Interviewer: The target is sex-regulated protein janus-B from the repleta group: MKYPQVILPLRNTLNRYCLRNYATTKRTVQNLKNYPQVKLGDGKLLYLLISIYMHGETLFSRTVVQGGRAKKHPYLYAEIREELEELGLCSKVLGGGMMNINAKSQEMTIDGKCNTFGRADHHLTKEILLGTPEYKNFKITVGK

The starting design is a 73-residue minibinder: GEKTISLNIDDDDDPVLKFLRLAEIIRNADRITEEAREFLSRLLDRLEKESKEQGYDVKGVESLRRRLRRLSQ

Modelled complex:
């Protein structure tokens, strides 16, 4: 899409105002866009439903599903948060749970909660997974 | 006096980056013509739609619309 150049009347003291660090901001937007929406393994996993966004910007976020074999949800989050911070991204945990994934039979269950971050909206998690090429053909069962 | 500034949006940029530049302009403008107000309102709607189509959760757009409506001519 092409945008014509638009001339707007602005106050003189604001004429020089522009998005600072355009290259850095562009890189951070690319990191937000490219961060995996779903990162899971096979078998029994803990998972977190996480909203990710750029530091200091409230207009845009992505909701991601991240799983792993950590002992407890806060340990899983610590790994994810460290990675996100290296990419210039902030996060808010929306909740957690557990998954049991059988890649051979294309089946999984999603249930449970995280004592620290609460119960994720597992139906939202199912909707996200069914929107991806990897899981769109899975039989996904939401439990307690 | 007051001066005009060009809205420079790279057509190849991600809709989020385009939206951030638009938000910066709206937040910093003191006055706006009715023609520019209508153009920027339509641009906000389009960029919100494009961002949602790319999988972003978009929040706070109504605050920008309210600010745009309040700008004096």
């Amino acid at each position: 899409m092409k945008y014509p150049q638009v001339i707007l009347p602005l106050r003189n003291t604001l004429n020089r105002y522009c998005l600072r660090n355009y290259a850095t901001t562009k890189r951070t937007v690319q990191n937000l866009k490219n961060y995996p929406q779903v990162k899971l393994g096979d078998g029994k996993l803990l998972y977190l439903l996480i909203s990710i966004y750029m530091h200091g910007e409230t207009l845009f976020s992505r909701t991601v599903v991240q799983g792993g074999r950590a002992k407890k949800h806060p340990y899983l989050y610590a790994e994810i948060r460290e990675e996100l911070e290296e990419l210039g991204l902030c996060s808010k945990v929306l909740g957690g749970g557990m998954m049991n994934i059988n890649a051979k039979s294309q089946e999984m269950t999603i249930d449970g909660k995280c004592n620290t971050f609460g119960r994720a909206d597992h139906h939202l998690t199912k909707e996200i997974l069914l929107g991806t090429p990897e899981y769109k053909n899975f039989k996904i069962t939401v439990g307690k | 006096g007051e001066k005009t500034i060009s809205l420079n949006i790279d057509d190849d940029d991600d809709p989020v980056l385009k939206f951030l530049r638009l938000a910066e302009i709206i937040r910093n403008a003191d006055r706006i013509t009715e023609e520019a107000r209508e153009f920027l309102s339509r641009l906000l709607d389009r960029l919100e739609k494009e961002s949602k189509e790319q999988g972003y959760d978009v929040k706070g757009v109504e605050s920008l619309r309210r600010r745009l409506r309040r700008l004096s001519q």

How does it sit?

Designer: Its first helix lies against target Tyr22, Lys26, Val29 and Phe60. Binder Asp13 and Asp14 pair with target Lys26 and Lys33, while a later loop makes backbone hydrogen bonds with target Leu59 and Ser61. All structures and binding effects here are computed, not measured.

Interviewer: The first candidate mutates the binder with Val16Gln. That first-helix valine packs against target Val29 and Phe60.

Designer: This is computed to be strongly favorable, and it becomes the template, the best design so far, on which further mutations are made. Glutamine keeps Phe60 but leaves Val29. Its polar tip may suit a partly exposed site, though the contacts don't explain so large a gain.

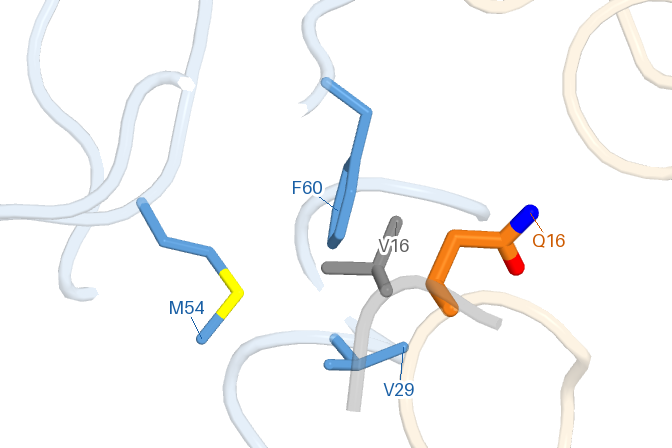
Val16Gln near target Val29, Met54 and Phe60, with the old side chain gray, the new orange and the target blue. Throughout, dashed lines are the polar contacts of just the one model drawn; a bond that most other predictions lack is treated as absent in the text.

Interviewer: What about Asp13Phe/Arg31Leu, both in loops? Asp13 hydrogen-bonds to target Tyr22; Arg31 has no stable partner.

Designer: The pair is computed to be neutral. Phenylalanine packs against that tyrosine, perhaps compensating for the lost bond, and leucine finds no lasting contact.

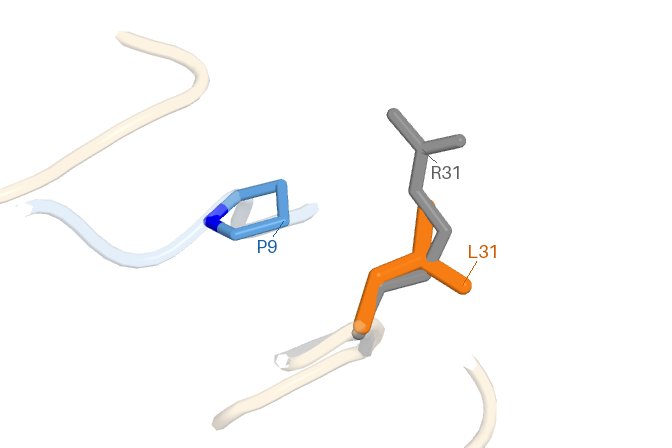
Arg31Leu near target Pro9, with the old binder overlaid on the new pose.

Interviewer: Asp14Glu lengthens the loop residue that forms a salt bridge with target Lys33.

Designer: The prediction barely moves. Glutamate keeps the bridge and adds packing on the lysine, so either acid seems to reach.

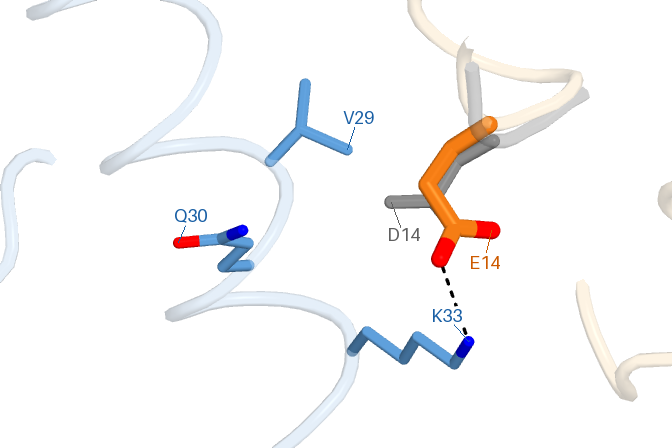
Asp14Glu with target Val29, Gln30 and Lys33.

Interviewer: And Ser6Ile, where the binder's strand grazes target Gln5?

Designer: It is computed to make no real difference. Isoleucine has no steady partner, so its hydrophobic bulk probably goes unused.

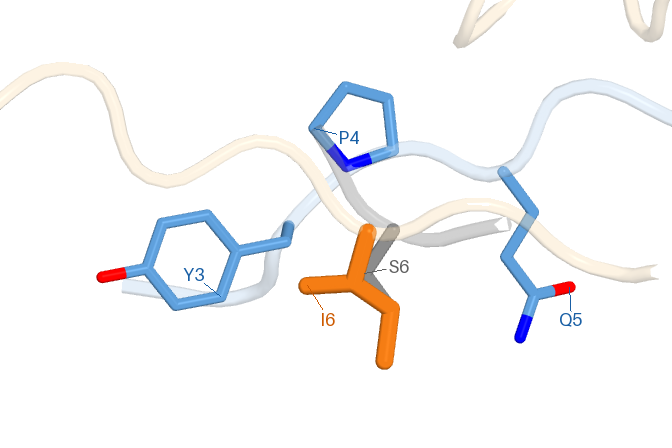
Ser6Ile beside target Tyr3, Pro4 and Gln5.

Interviewer: Take Lys3Gln/Phe19Gly. The strand's Lys3 brushes target Leu8 and Leu10; Phe19, in the first helix, rests on target Leu59 and Phe60.

Designer: Together they are computed to be neutral. Glutamine packs on target Leu10, while glycine gives up most of the ring's contact. Binder Ser51, Val58 and Val61 now meet target Leu59 or Phe60, possibly making up the loss.

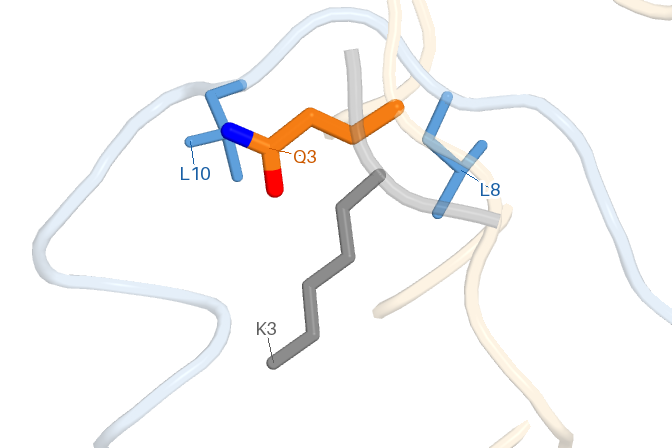
Lys3Gln near target Leu8 and Leu10.

Interviewer: Next comes Lys3Ala/Ile5Tyr/Leu17Val/Tyr56Phe. Beyond Lys3's light contacts, Ile5 touches target Leu14; Leu17 meets target Thr25, Lys26 and Val29; and the loop's Tyr56 lies on target Leu32, Phe60 and Arg62.

Designer: The computed result matches the template. Alanine and tyrosine form backbone bonds with target Leu8 and Val6, respectively, and valine loses Thr25. Phe56 keeps the old partners and adds target Lys33 and Ser61, suggesting that the hydroxyl is dispensable.

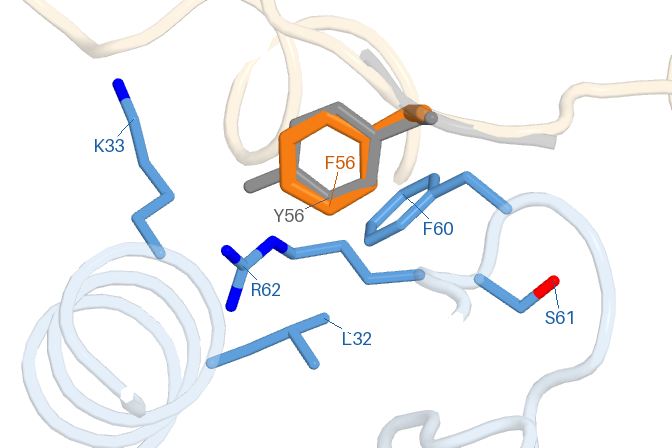
Tyr56Phe among target Leu32, Lys33, Phe60, Ser61 and Arg62.

Interviewer: How does Ser6Phe/Gln16Met/Ala29Phe/Tyr56Asn fare? Ser6 skims target Gln5, Gln16 and Tyr56 share target Phe60, and Ala29 has no regular contact.

Designer: That set is computed to be strongly unfavorable, with no reliable binding arrangement to inspect. Losing the ring at binder position 56 is a plausible cause, but no mutation is isolated.

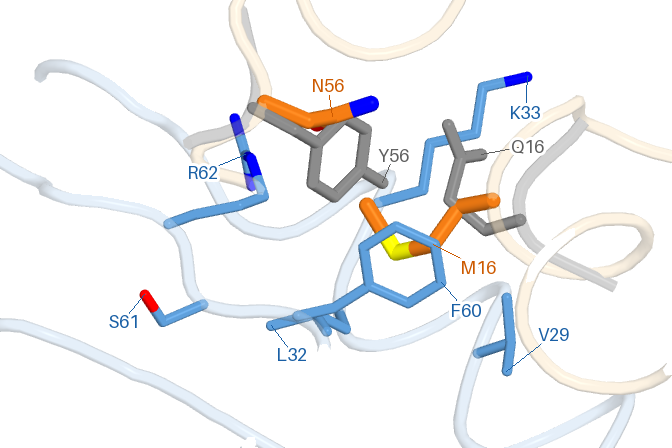
Tyr56Asn and Gln16Met with target Val29, Leu32, Lys33, Phe60, Ser61 and Arg62.

Interviewer: Consider Asp14Asn/Leu20Phe/Phe39Leu/Asp57Leu. Asp14 pairs with target Lys33, and Leu20 sits against target Met54, Glu57 and Phe60. Phe39, in the second helix, has no steady partner; the loop's Asp57 bonds to target Ser61 and Thr63.

Designer: The net effect is computed to be neutral. The salt bridge and the Thr63 bond go, the backbone bond to Ser61 stays, and Leu39 remains unengaged. Phe20 also reaches target Thr25, so extra packing may offset the polar losses.

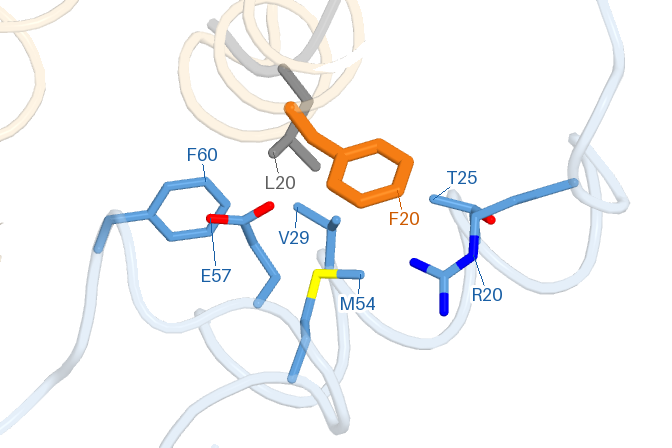
Leu20Phe with target Arg20, Thr25, Val29, Met54, Glu57 and Phe60.

Interviewer: And Leu7Met/Glu24Gln? Leu7 has no consistent contact here, while Glu24, in the first helix, packs against target Tyr17 and Cys18.

Designer: No appreciable change is predicted. Methionine finds no partner, and glutamine only brushes that patch, which suggests the acid isn't essential.

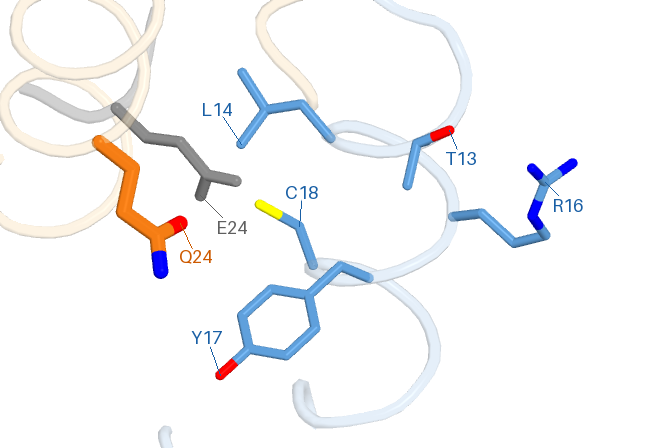
Glu24Gln near target Thr13, Leu14, Arg16, Tyr17 and Cys18.

Interviewer: Phe39Val/Lys59Met changes the unengaged phenylalanine and a loop lysine whose backbone bonds to target Leu59.

Designer: This is computed to be neutral. Valine grazes target Pro4 and Val6. Methionine preserves the backbone bond, which needs no lysine side chain.

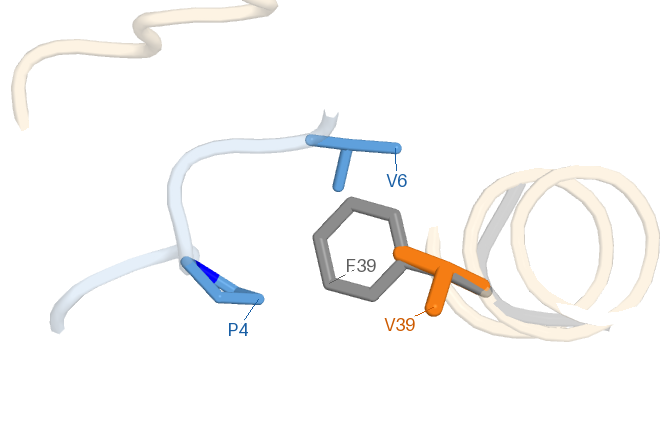
Phe39Val near target Pro4 and Val6, with the old binder overlaid on the new pose.

Interviewer: What happens with Asn28Ser/Lys59Pro? Asn28, in the first helix, leans on target Tyr17, and Lys59 has that same backbone bond.

Designer: The pair is computed to be favorable and joins Gln16 in the template. Ser28's backbone hydrogen-bonds to target Asn12. Proline, which lacks an amide hydrogen, packs on target Phe60, and binder Gly60 takes over the bond to target Leu59. A stiffer loop may help, but either mutation could be responsible.

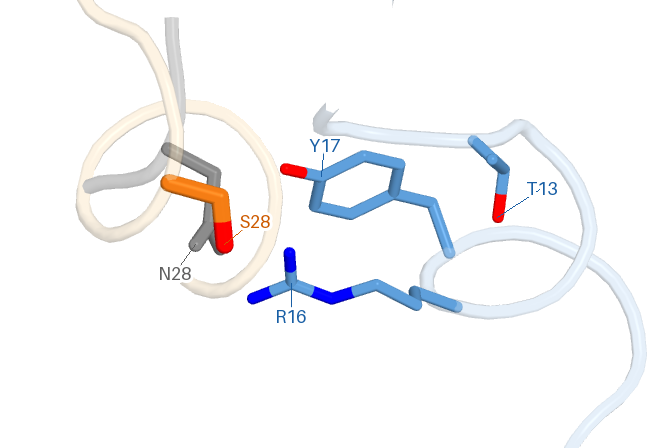
Asn28Ser near target Thr13, Arg16 and Tyr17.

Interviewer: Now Gln16Lys/Phe19Val/Leu20Glu/Leu40Phe. The first three positions all touch target Phe60, with Phe19 also on target Leu59 and Leu20 on target Met54 and Glu57. Leu40 has no stable contact.

Designer: These are computed to be strongly unfavorable, and no dependable pose emerges. Glu20 would put charge against a hydrophobic patch and beside another acid, a likely cost, though the other mutations may contribute.

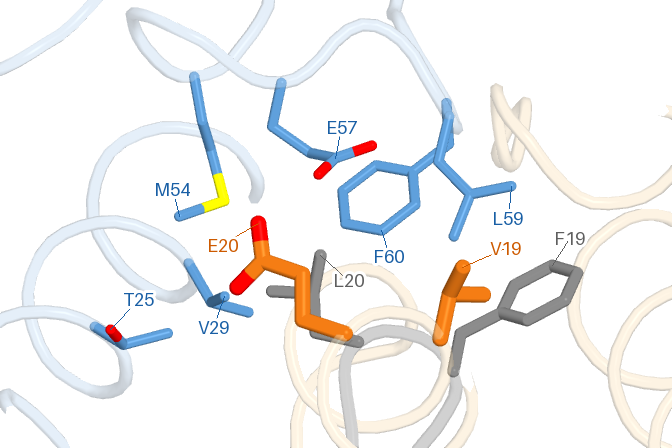
Leu20Glu and Phe19Val overlaid on the earlier pose, with target Thr25, Val29, Met54, Glu57, Leu59 and Phe60.

Interviewer: Does Asp57Glu alter anything? The aspartate holds target Ser61 through its backbone and also bonds to target Thr63.

Designer: It is computed to be neutral. Glutamate keeps those bonds and reaches Thr63's backbone too, so the extra length appears tolerated without benefit.

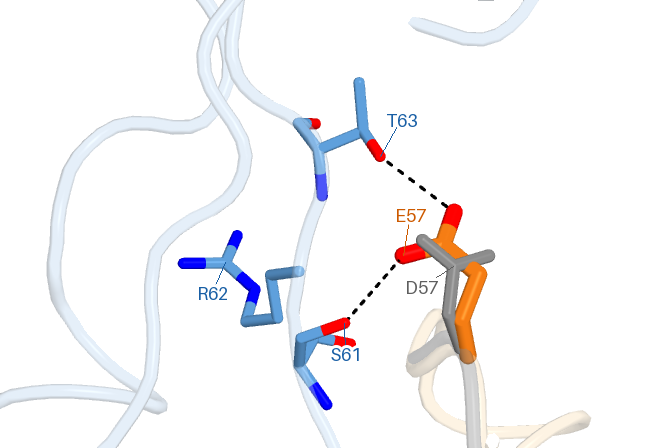
Asp57Glu beside target Ser61, Arg62 and Thr63.

Interviewer: And combined as Ser6Ile/Asp57Glu, with Ser6 lightly touching target Gln5 and Asp57 bonded as before?

Designer: The prediction stays level. Isoleucine now packs on Gln5, and glutamate retains Ser61 and Thr63. Neither position seems sensitive to these swaps.

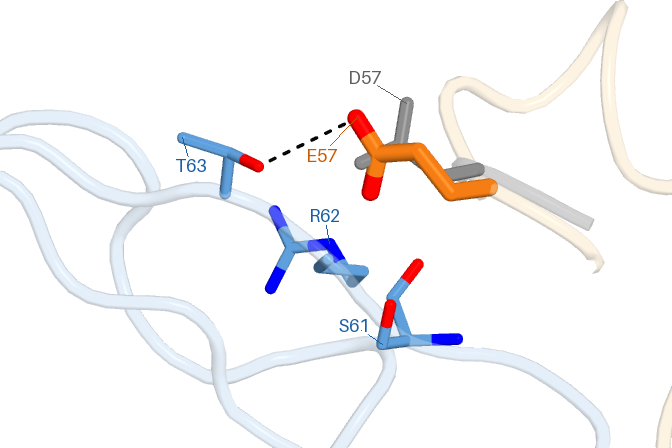
Asp57Glu with target Ser61, Arg62 and Thr63.

Interviewer: What of Ile25Ala/Asp30Ala? Ile25, in the first helix, has no steady partner; the loop's Asp30 skims target Pro9 and Asn12.

Designer: Trimming both is computed to be neutral. Ala25 grazes target Leu8, and Ala30 makes a backbone bond with target Ile7. The original side chains probably contribute little.

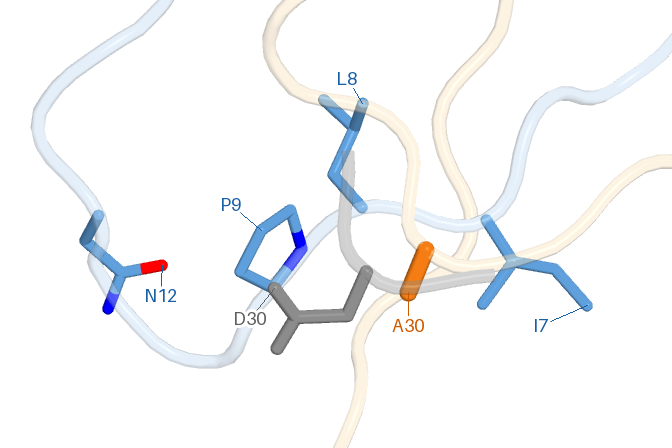
Asp30Ala near target Ile7, Leu8, Pro9 and Asn12.

Interviewer: Lys3Trp replaces a lysine that, in this template, packs on target Leu10.

Designer: Predicted binding is essentially unchanged. Tryptophan spreads over target Leu10, Arg11 and Asn12 and forms a backbone bond with Leu10. The contacts don't explain why that brings no gain.

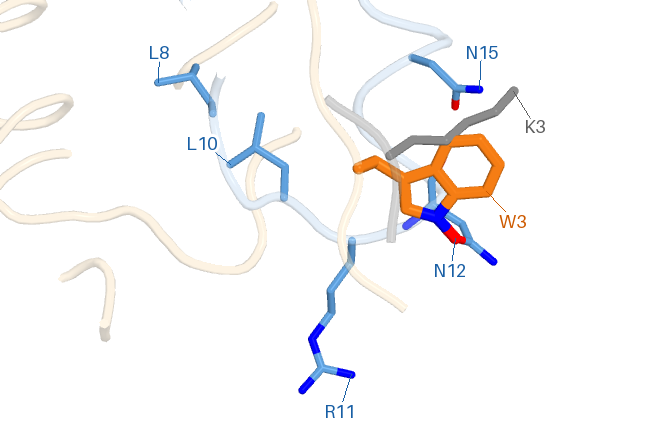
Lys3Trp near target Leu8, Leu10, Arg11, Asn12 and Asn15, with the old binder overlaid on the new pose.

Interviewer: Then Leu17Val/Ile25Ala/Asp30Ala/Leu40Met. Leu17 lies on target Thr25, Lys26 and Val29, Asp30 brushes target Pro9 and Asn12, and Ile25 and Leu40 lack steady contacts.

Designer: This combination is computed to be favorable and becomes the template. Valine keeps Lys26 and Val29, Ala30 just reaches Pro9, and Ala25 and Met40 stay unengaged. Binder Asp13 gains a salt bridge with target Lys26, and binder Arg21 packs on target Tyr22, so the helix may settle differently. The alanines alone were neutral, which points to Val17, Met40 or their interplay with the rest.

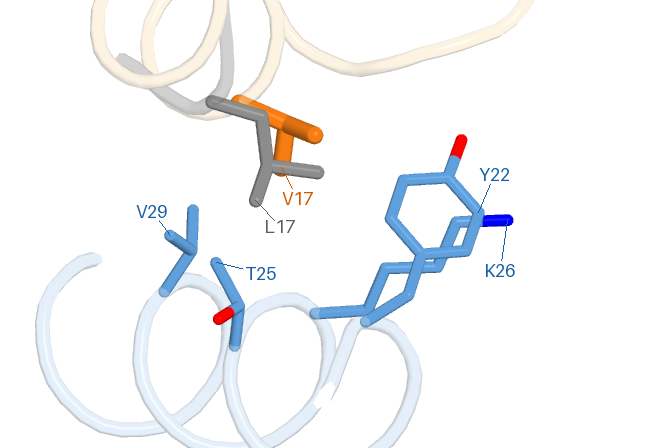
Leu17Val with target Tyr22, Thr25, Lys26 and Val29.

Interviewer: Which design comes out best overall?

Designer: That one, carrying Val16Gln/Leu17Val/Ile25Ala/Asn28Ser/Asp30Ala/Leu40Met/Lys59Pro. It is computed to be far more favorable than the start, with a confidently modelled interface.

Its sequence is: GEKTISLNIDDDDDPQVKFLRLAEAIRSAARITEEAREFMSRLLDRLEKESKEQGYDVPGVESLRRRLRRLSQ

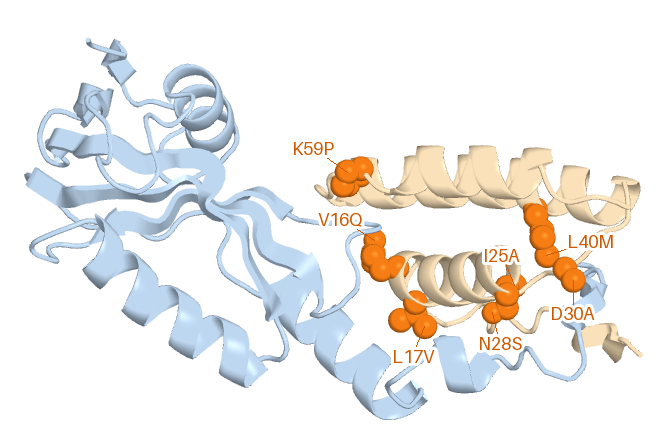
The final complex, with the target pale blue, the binder pale orange and the side chains that differ from the start as orange spheres.

Interviewer: So what does this target want from a binder?

Designer: The predictions favor covering target Phe60 and its neighbors with glutamine at binder position 16, leucine or phenylalanine at 20, and an aromatic ring at 56. Binder Phe19 contributes packing, though its loss can be absorbed. They also favor a loop that bonds to the backbone of target Leu59 and Ser61, with binder Pro59 supported in company with Ser28.

Along the target's helix, valine fits at binder 17, and acids at 13 and 14 complement target Lys26 and Lys33, although each appears replaceable. Extra bulk at binder 3 or 6 brings no predicted gain. Avoid combinations that put charge at binder 20 or strip the ring from 56, remembering that both warnings come from candidates with several mutations.